The target is the addiction module toxin RelE from an unclassified member of the Acidobacteriota, possibly represented by a single domain: MSWTVSYTETAAKAIRKLDPQVKARVRAAIDALREDPHRGKSLQLTLKGLYSWRTGDWRILYRIEAQKIQILVITVGHRREVYDRIRELLK

The starting binder is a nanobody (VHH) of 120 residues: EVQLAESGGGLVEPGGSLRLSCAASGRIASILAMGWGRQAPGKQRELVATISSGGSAKYVDSVKGRFTISRDNAKNTVYLQMNSLKPEDTAVYYCNALWVDEDYDFYYSWGQGTQVTVSS

Co-folded model of the target and the binder:
Amino acid sequence: MSWTVSYTETAAKAIRKLDPQVKARVRAAIDALREDPHRGKSLQLTLKGLYSWRTGDWRILYRIEAQKIQILVITVGHRREVYDRIRELLK
Amino acid sequence: EVQLAESGGGLVEPGGSLRLSCAASGRIASILAMGWGRQAPGKQRELVATISSGGSAKYVDSVKGRFTISRDNAKNTVYLQMNSLKPEDTAVYYCNALWVDEDYDFYYSWGQGTQVTVSS
């Protein structure tokens, strides 16, 4: 079973601004999640339903919407930027 | 790896108080949040309280007003002050943490647990 992928406006903008080689790697990493979106790291302690997936120094923050058989990509960024964003959400 | 070491559990009468502590150690670059869960016999583990690195605390409704979570970031330690204890608070209490290593990989860890028994 293959999951569909959707993107928030924030995620789409972030991906569009990536260098082409990074963008391709990020897309391949997102495609890997379509086989099993639970492969990512769950952030369930305080950010229930939110997951982080990695490729190199890049992180993909996403949600699994099981009723729609859909992965919602929330944002993509460099590992430090994603960490800082998560810290802010947990403030 | 990471170790979460709980202490402070015990046997207490209804209406009594206990203070739990949990220290995190190991190869930790940063802790984003720590907290407490509990598991009563025959029940699923439930989150009880969490506190973020910024000090924001959240509680499950059944313990609001009775339990207080606090932390000491310098020691990577979290505390749970439990007042006005009831028999239904009897459970194994587990420390938990959301943390990152030096590569900014996320981990979610649980401790071994400490028994809290509220009985007359």

Residues are numbered sequentially along each chain, not by an antibody scheme. The site on RelE spans helical residues from Arg79 to Leu90, the strand residues Ser52, Arg54 and Arg59, and a loop from Lys41 to Thr46, offering both positive charges and hydrophobic surface. All structures and outcomes here are computational predictions, not measurements, and await testing in the laboratory. Every mutation is in the nanobody, and each candidate is compared with the working design, the best so far.

The first candidate, p.Tyr104Gly, is expected to reduce affinity sharply. In CDR3, Tyr104 lies against the target's Arg79, Arg80 and Tyr83 and hydrogen-bonds to Arg80. With glycine, no reliable binding mode emerges, probably because the side chain is gone and the loop is more flexible.

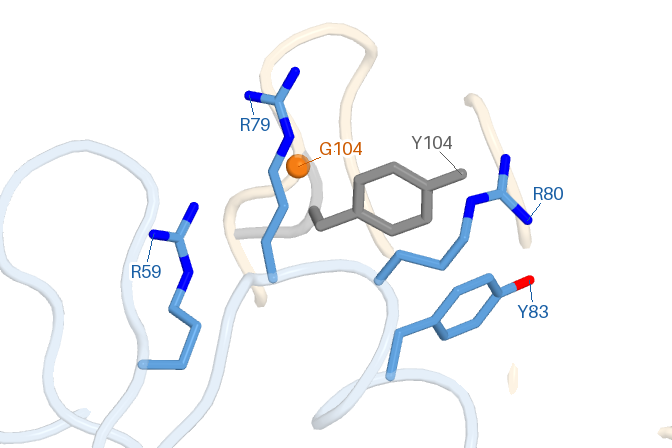
The p.Tyr104Gly site beside target Arg59, Arg79, Arg80 and Tyr83, with the old side chain gray, the new residue orange and the target blue. Each close-up shows one of several predicted models, with close polar atoms joined by dashes; the text follows the consensus of the predictions, so the two can differ.

The combination p.Leu32Arg + p.Ser56Arg + p.Asn96Gln + p.Tyr104Ser scores far below the starting design, and its placement is uncertain. It removes the same ring and puts a charge where Leu32, in CDR1, meets the target's Tyr83, Ile86 and Leu90. Either could be costly, but the four effects cannot be separated.

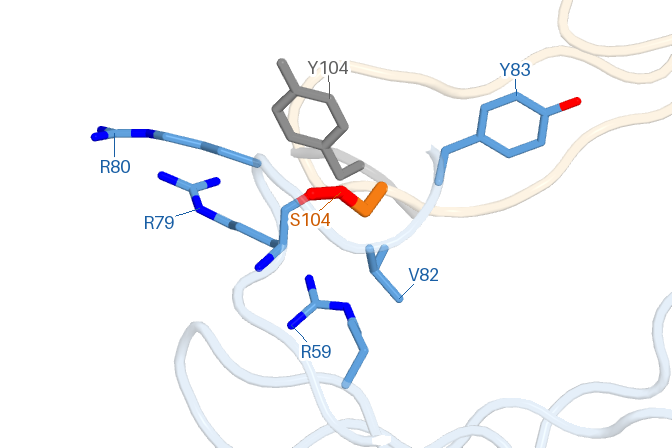
Mutation p.Tyr104Ser near target Arg79, Arg80 and Tyr83.

With p.Phe106Tyr, the nanobody becomes a better predicted binder. Like phenylalanine, the CDR3 tyrosine touches the target's Leu43, Ser52 and Ile86, and its backbone hydrogen-bonds to Lys41. Elsewhere, binder Lys58 reaches target Leu47, close to the like-charged Lys48, while binder Thr50 loosens from Leu45. These shifts do not clearly explain the gain. This candidate becomes the working design.

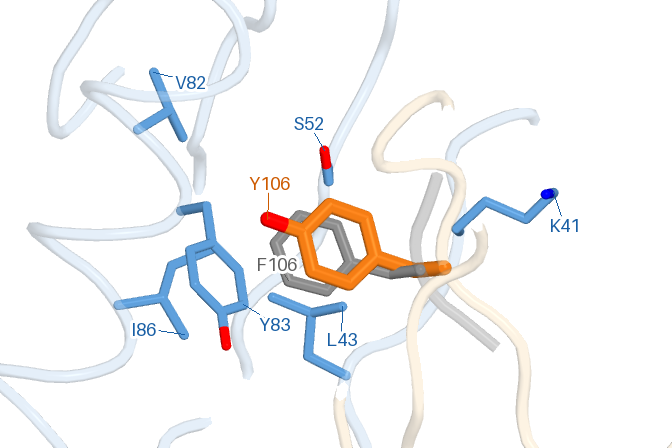
Mutation p.Phe106Tyr among target Lys41, Leu43, Ser52 and Ile86.

Next, p.Ser30Gly + p.Thr50Lys + p.Asp103Asn is favored by the calculation. Lys50, in CDR2, lies along the target's Leu45 and hydrogen-bonds to the backbone of Thr46, where threonine only grazed the loop. This may outweigh the loss of Ser30's hydrogen bond to target Tyr83 and Asp103's salt bridge to Arg79, although no mutation is tested alone here. The binder's Lys58 contacts also disappear. All three mutations are carried forward.

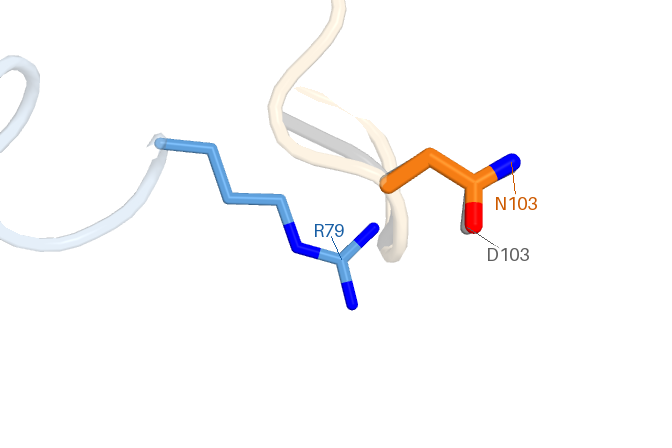
Mutation p.Asp103Asn beside target Arg79.

Candidate p.Leu98Phe + p.Tyr106Met + p.Tyr108Ile is greatly inferior by the score. Phe98 still meets target Leu43, but Met106 gives up Leu43 and Ser52, and Ile108 loses the tyrosine's hold on Gln44 and Leu45. Binder Ala33 also leaves Leu45. The two CDR3 rings appear to cover surface that these aliphatic replacements cannot.

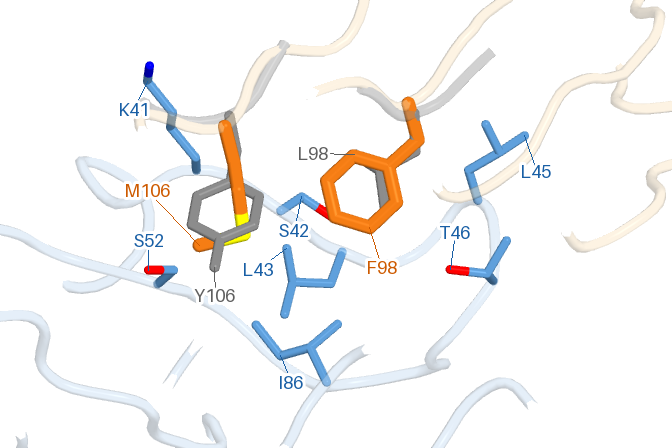
Mutations p.Tyr106Met and p.Leu98Phe near target Leu43, Leu45, Ser52 and Ile86.

The substitution p.Leu32Met leaves predicted affinity essentially unchanged. Both side chains rest on the target's Tyr83, Ile86, Arg87 and Leu90, suggesting that this helical patch accepts either hydrophobic shape. The working design keeps leucine.

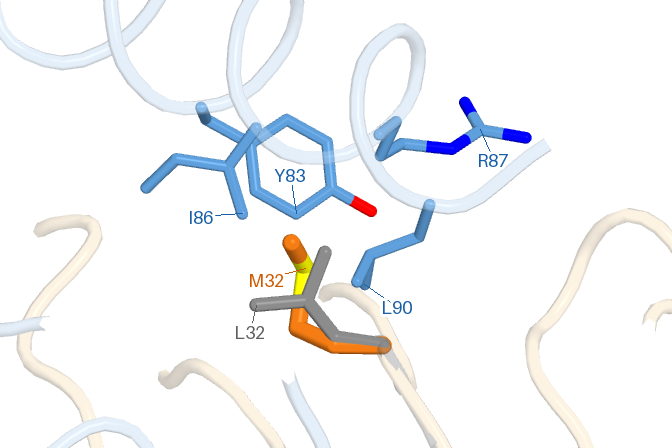
Mutation p.Leu32Met against target Tyr83, Ile86, Arg87 and Leu90.

The calculation strongly disfavors p.Lys50Arg + p.Ser56Ala + p.Leu98Phe + p.Asp105Ile, finding no dependable complex. Isoleucine cannot reproduce the salt bridges from Asp105 to the target's Arg54 and Arg59. That is a plausible cause, though the larger residues at 50 and 98 may also crowd the target loop.

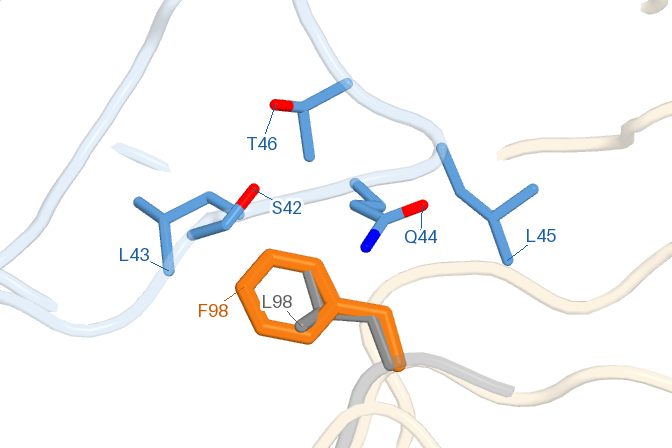
Mutation p.Leu98Phe, overlaid on the working design's pose, beside target Ser42 to Thr46.

Introducing p.Val100Tyr gives a much poorer predicted binder, with no settled orientation. Valine in CDR3 sits against target Tyr83, and the space there may be too tight for a second ring.

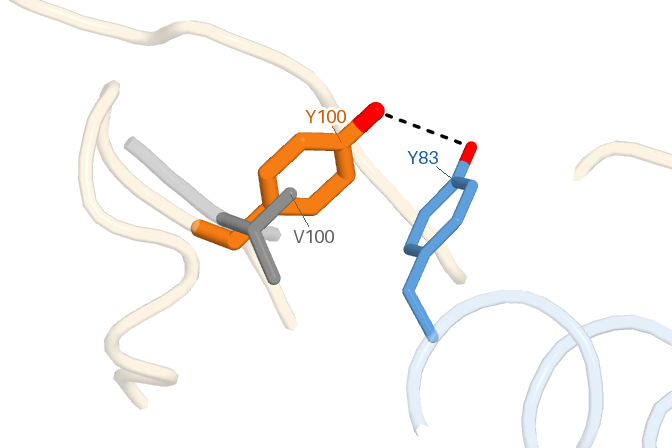
Mutation p.Val100Tyr next to target Tyr83.

The set p.Ala33Leu + p.Lys50Thr + p.Asn103Asp + p.Tyr108Glu scores below the working design. Leu33 adds contact with target Leu90, and Asp103 restores the salt bridge to Arg79. However, Thr50 lacks the hydrogen bond to target Thr46, and Glu108 surrenders most of the tyrosine's contact with Gln44 and Leu45. Weaker coverage of this loop seems to outweigh the gains.

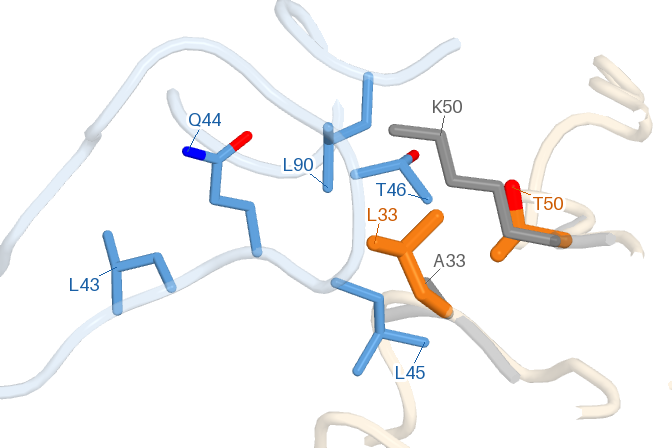
Mutations p.Ala33Leu and p.Lys50Thr near target Leu45, Thr46 and Leu90.

A large fall in affinity is expected from p.Ala33Asp, for which the complex cannot be modelled reliably. Alanine in CDR1 touches target Leu45, so aspartate would probably bury a charge against a hydrophobic side chain.

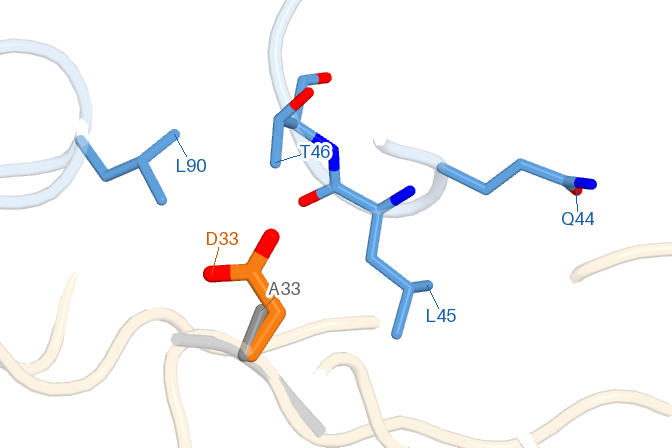
Mutation p.Ala33Asp, overlaid on the working design's pose, near target Leu45, Thr46 and Leu90.

Candidate p.Ala33Ile + p.Ser53Glu + p.Asn103Trp + p.Tyr104Asp is inferior by the score. Ile33 extends to the target's Thr46 and Leu90, Glu53 pairs with Arg87, and Asp104 pairs with Arg79 and Arg80. Trp103 keeps the backbone hydrogen bond to target Arg59, but position 104 loses its own bond to that residue and its contact with Tyr83. New salt bridges, often weak when exposed to water, may not repay the missing ring.

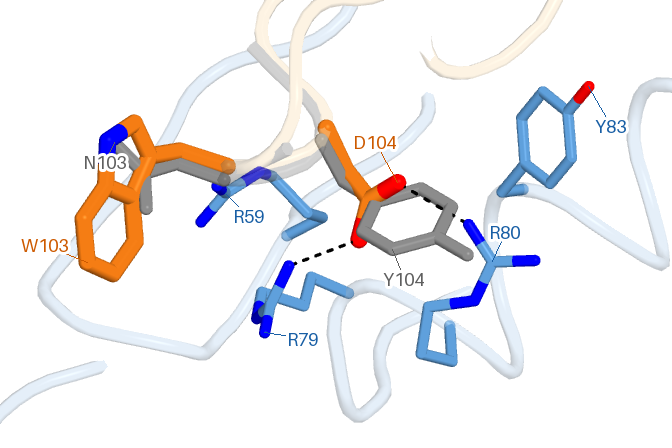
Mutations p.Tyr104Asp and p.Asn103Trp beside target Arg59, Arg79, Arg80 and Tyr83.

For p.Met34Leu + p.Ser56Tyr + p.Leu98Asn, the calculation points to reduced affinity. Tyr56 reaches target Lys91, while Leu34 makes no lasting contact. Asn98 touches target Leu45 but trades hydrophobic packing on Leu43 for a hydrogen bond to its backbone, and binder Ser52 loses its bond to the Leu90 backbone. Either of these last changes could account for the decline.

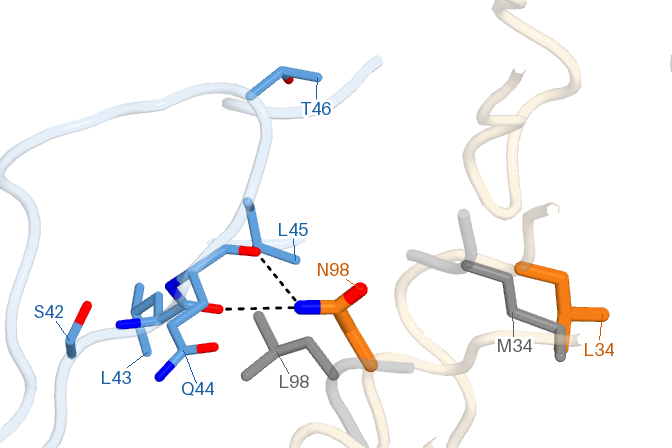
Mutations p.Leu98Asn and p.Met34Leu beside target Ser42 to Thr46.

The CDR3 combination p.Asn103Val + p.Asp105Gly + p.Tyr108Leu is heavily disfavored by the calculation and has no well-defined position on RelE. It removes both the carboxylate facing the target's Arg54 and Arg59 and the ring covering Gln44 and Leu45, probably weakening two anchors at once.

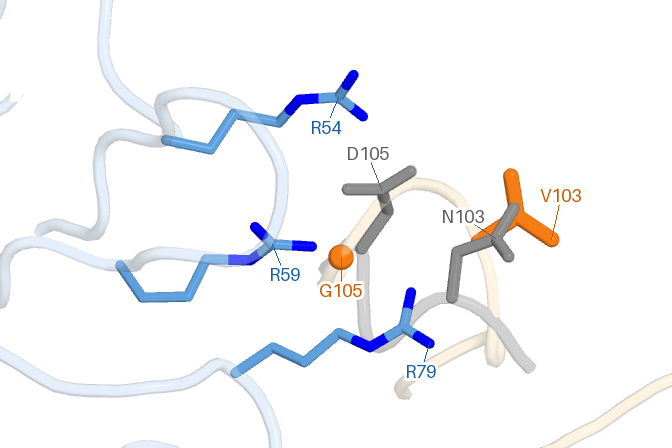
Mutations p.Asp105Gly and p.Asn103Val, overlaid on the working design's pose, near target Arg54, Arg59 and Arg79.

Candidate p.Met34Phe + p.Tyr104Glu + p.Asp105Tyr scores far below the working design, again without a trustworthy pose. It enlarges a marginal CDR1 contact and effectively exchanges the ring and the acid in CDR3. Overall charge is preserved, which suggests that the placement of these groups matters.

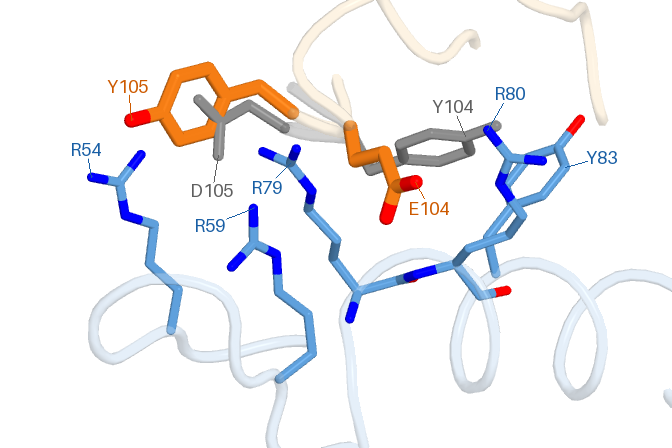
Mutations p.Tyr104Glu and p.Asp105Tyr, overlaid on the working design's pose, near target Arg54, Arg59, Arg79, Arg80 and Tyr83.

The set p.Ala29Ser + p.Ser52Leu + p.Ser53Pro + p.Ser56Arg is expected to enhance affinity. Pro53, in CDR2, settles against the target's Arg87 and Leu90, where serine only brushed Arg87, and binder Tyr106 gains contact with Tyr83. Leu52 forfeits the hydrogen bond to the Leu90 backbone and, like Arg56, touches the target only lightly; Ser29 makes no persistent contact. Closer packing on the helix may explain the gain, but no single mutation can be credited. All four enter the working design.

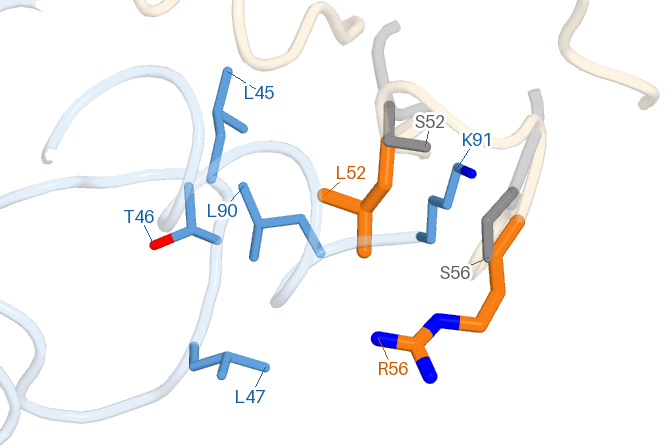
Mutations p.Ser52Leu and p.Ser56Arg near target Leu45, Thr46, Leu90 and Lys91.

Made alone, the reversion p.Lys50Thr yields a far poorer predicted binder. Threonine scarcely reaches target Leu45 and loses the hydrogen bond to Thr46, while binder Tyr106 loses its backbone bond to Lys41. Lysine's long hydrocarbon stem and terminal amine appear to secure this loop together, and the lysine is retained.

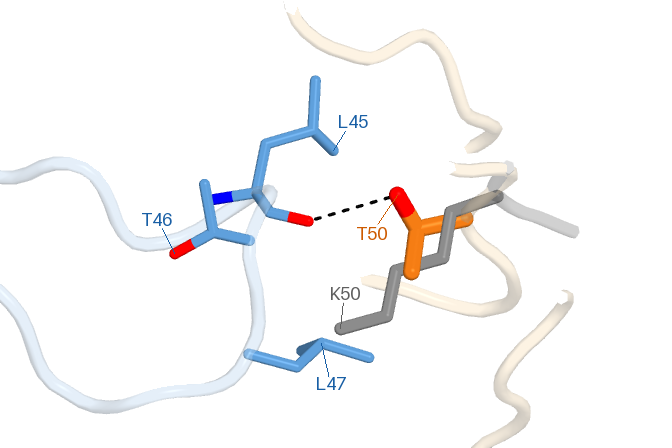
Mutation p.Lys50Thr beside target Leu45, Thr46 and Leu47.

The best design overall carries p.Ala29Ser + p.Ser30Gly + p.Thr50Lys + p.Ser52Leu + p.Ser53Pro + p.Ser56Arg + p.Asp103Asn + p.Phe106Tyr. It scores far above the starting nanobody, with a confidently modelled interface, and its sequence is: EVQLAESGGGLVEPGGSLRLSCAASGRISGILAMGWGRQAPGKQRELVAKILPGGRAKYVDSVKGRFTISRDNAKNTVYLQMNSLKPEDTAVYYCNALWVDENYDYYYSWGQGTQVTVSS

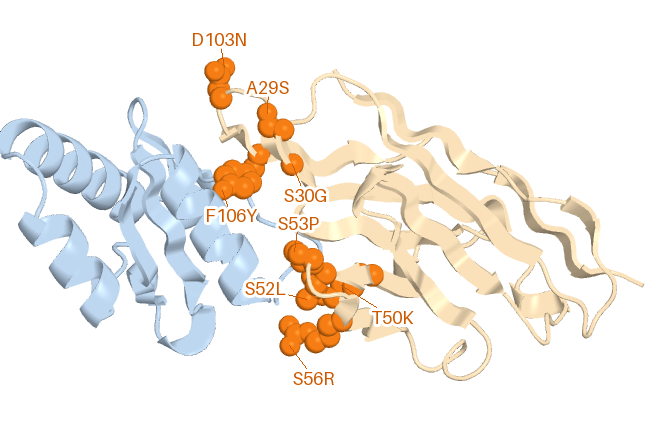
The final complex, with the target pale blue, the binder pale orange and side chains that differ from the start as orange spheres.

Against RelE, the predictions favor a CDR3 that combines aromatic packing with a well-placed acid. Binder Tyr104 covers the target's Arg79, Arg80 and Tyr83, Tyr106 spans Leu43 and Ile86, and Tyr108 covers Gln44 and Leu45. Asp105 pairs with target Arg54 and Arg59, although the evidence for keeping it and Tyr108 comes only from combined mutations. The target loop around Leu45 is best served by lysine at binder position 50, alanine at 33 and leucine at 98. The helix suits leucine or methionine at 32 and a compact valine at 100, with proline at 53 a plausible help. The calculations argue against a charge at 33, a bulky ring at 100, shortening Lys50 to threonine, and giving up the CDR3 rings, even in exchange for new salt bridges.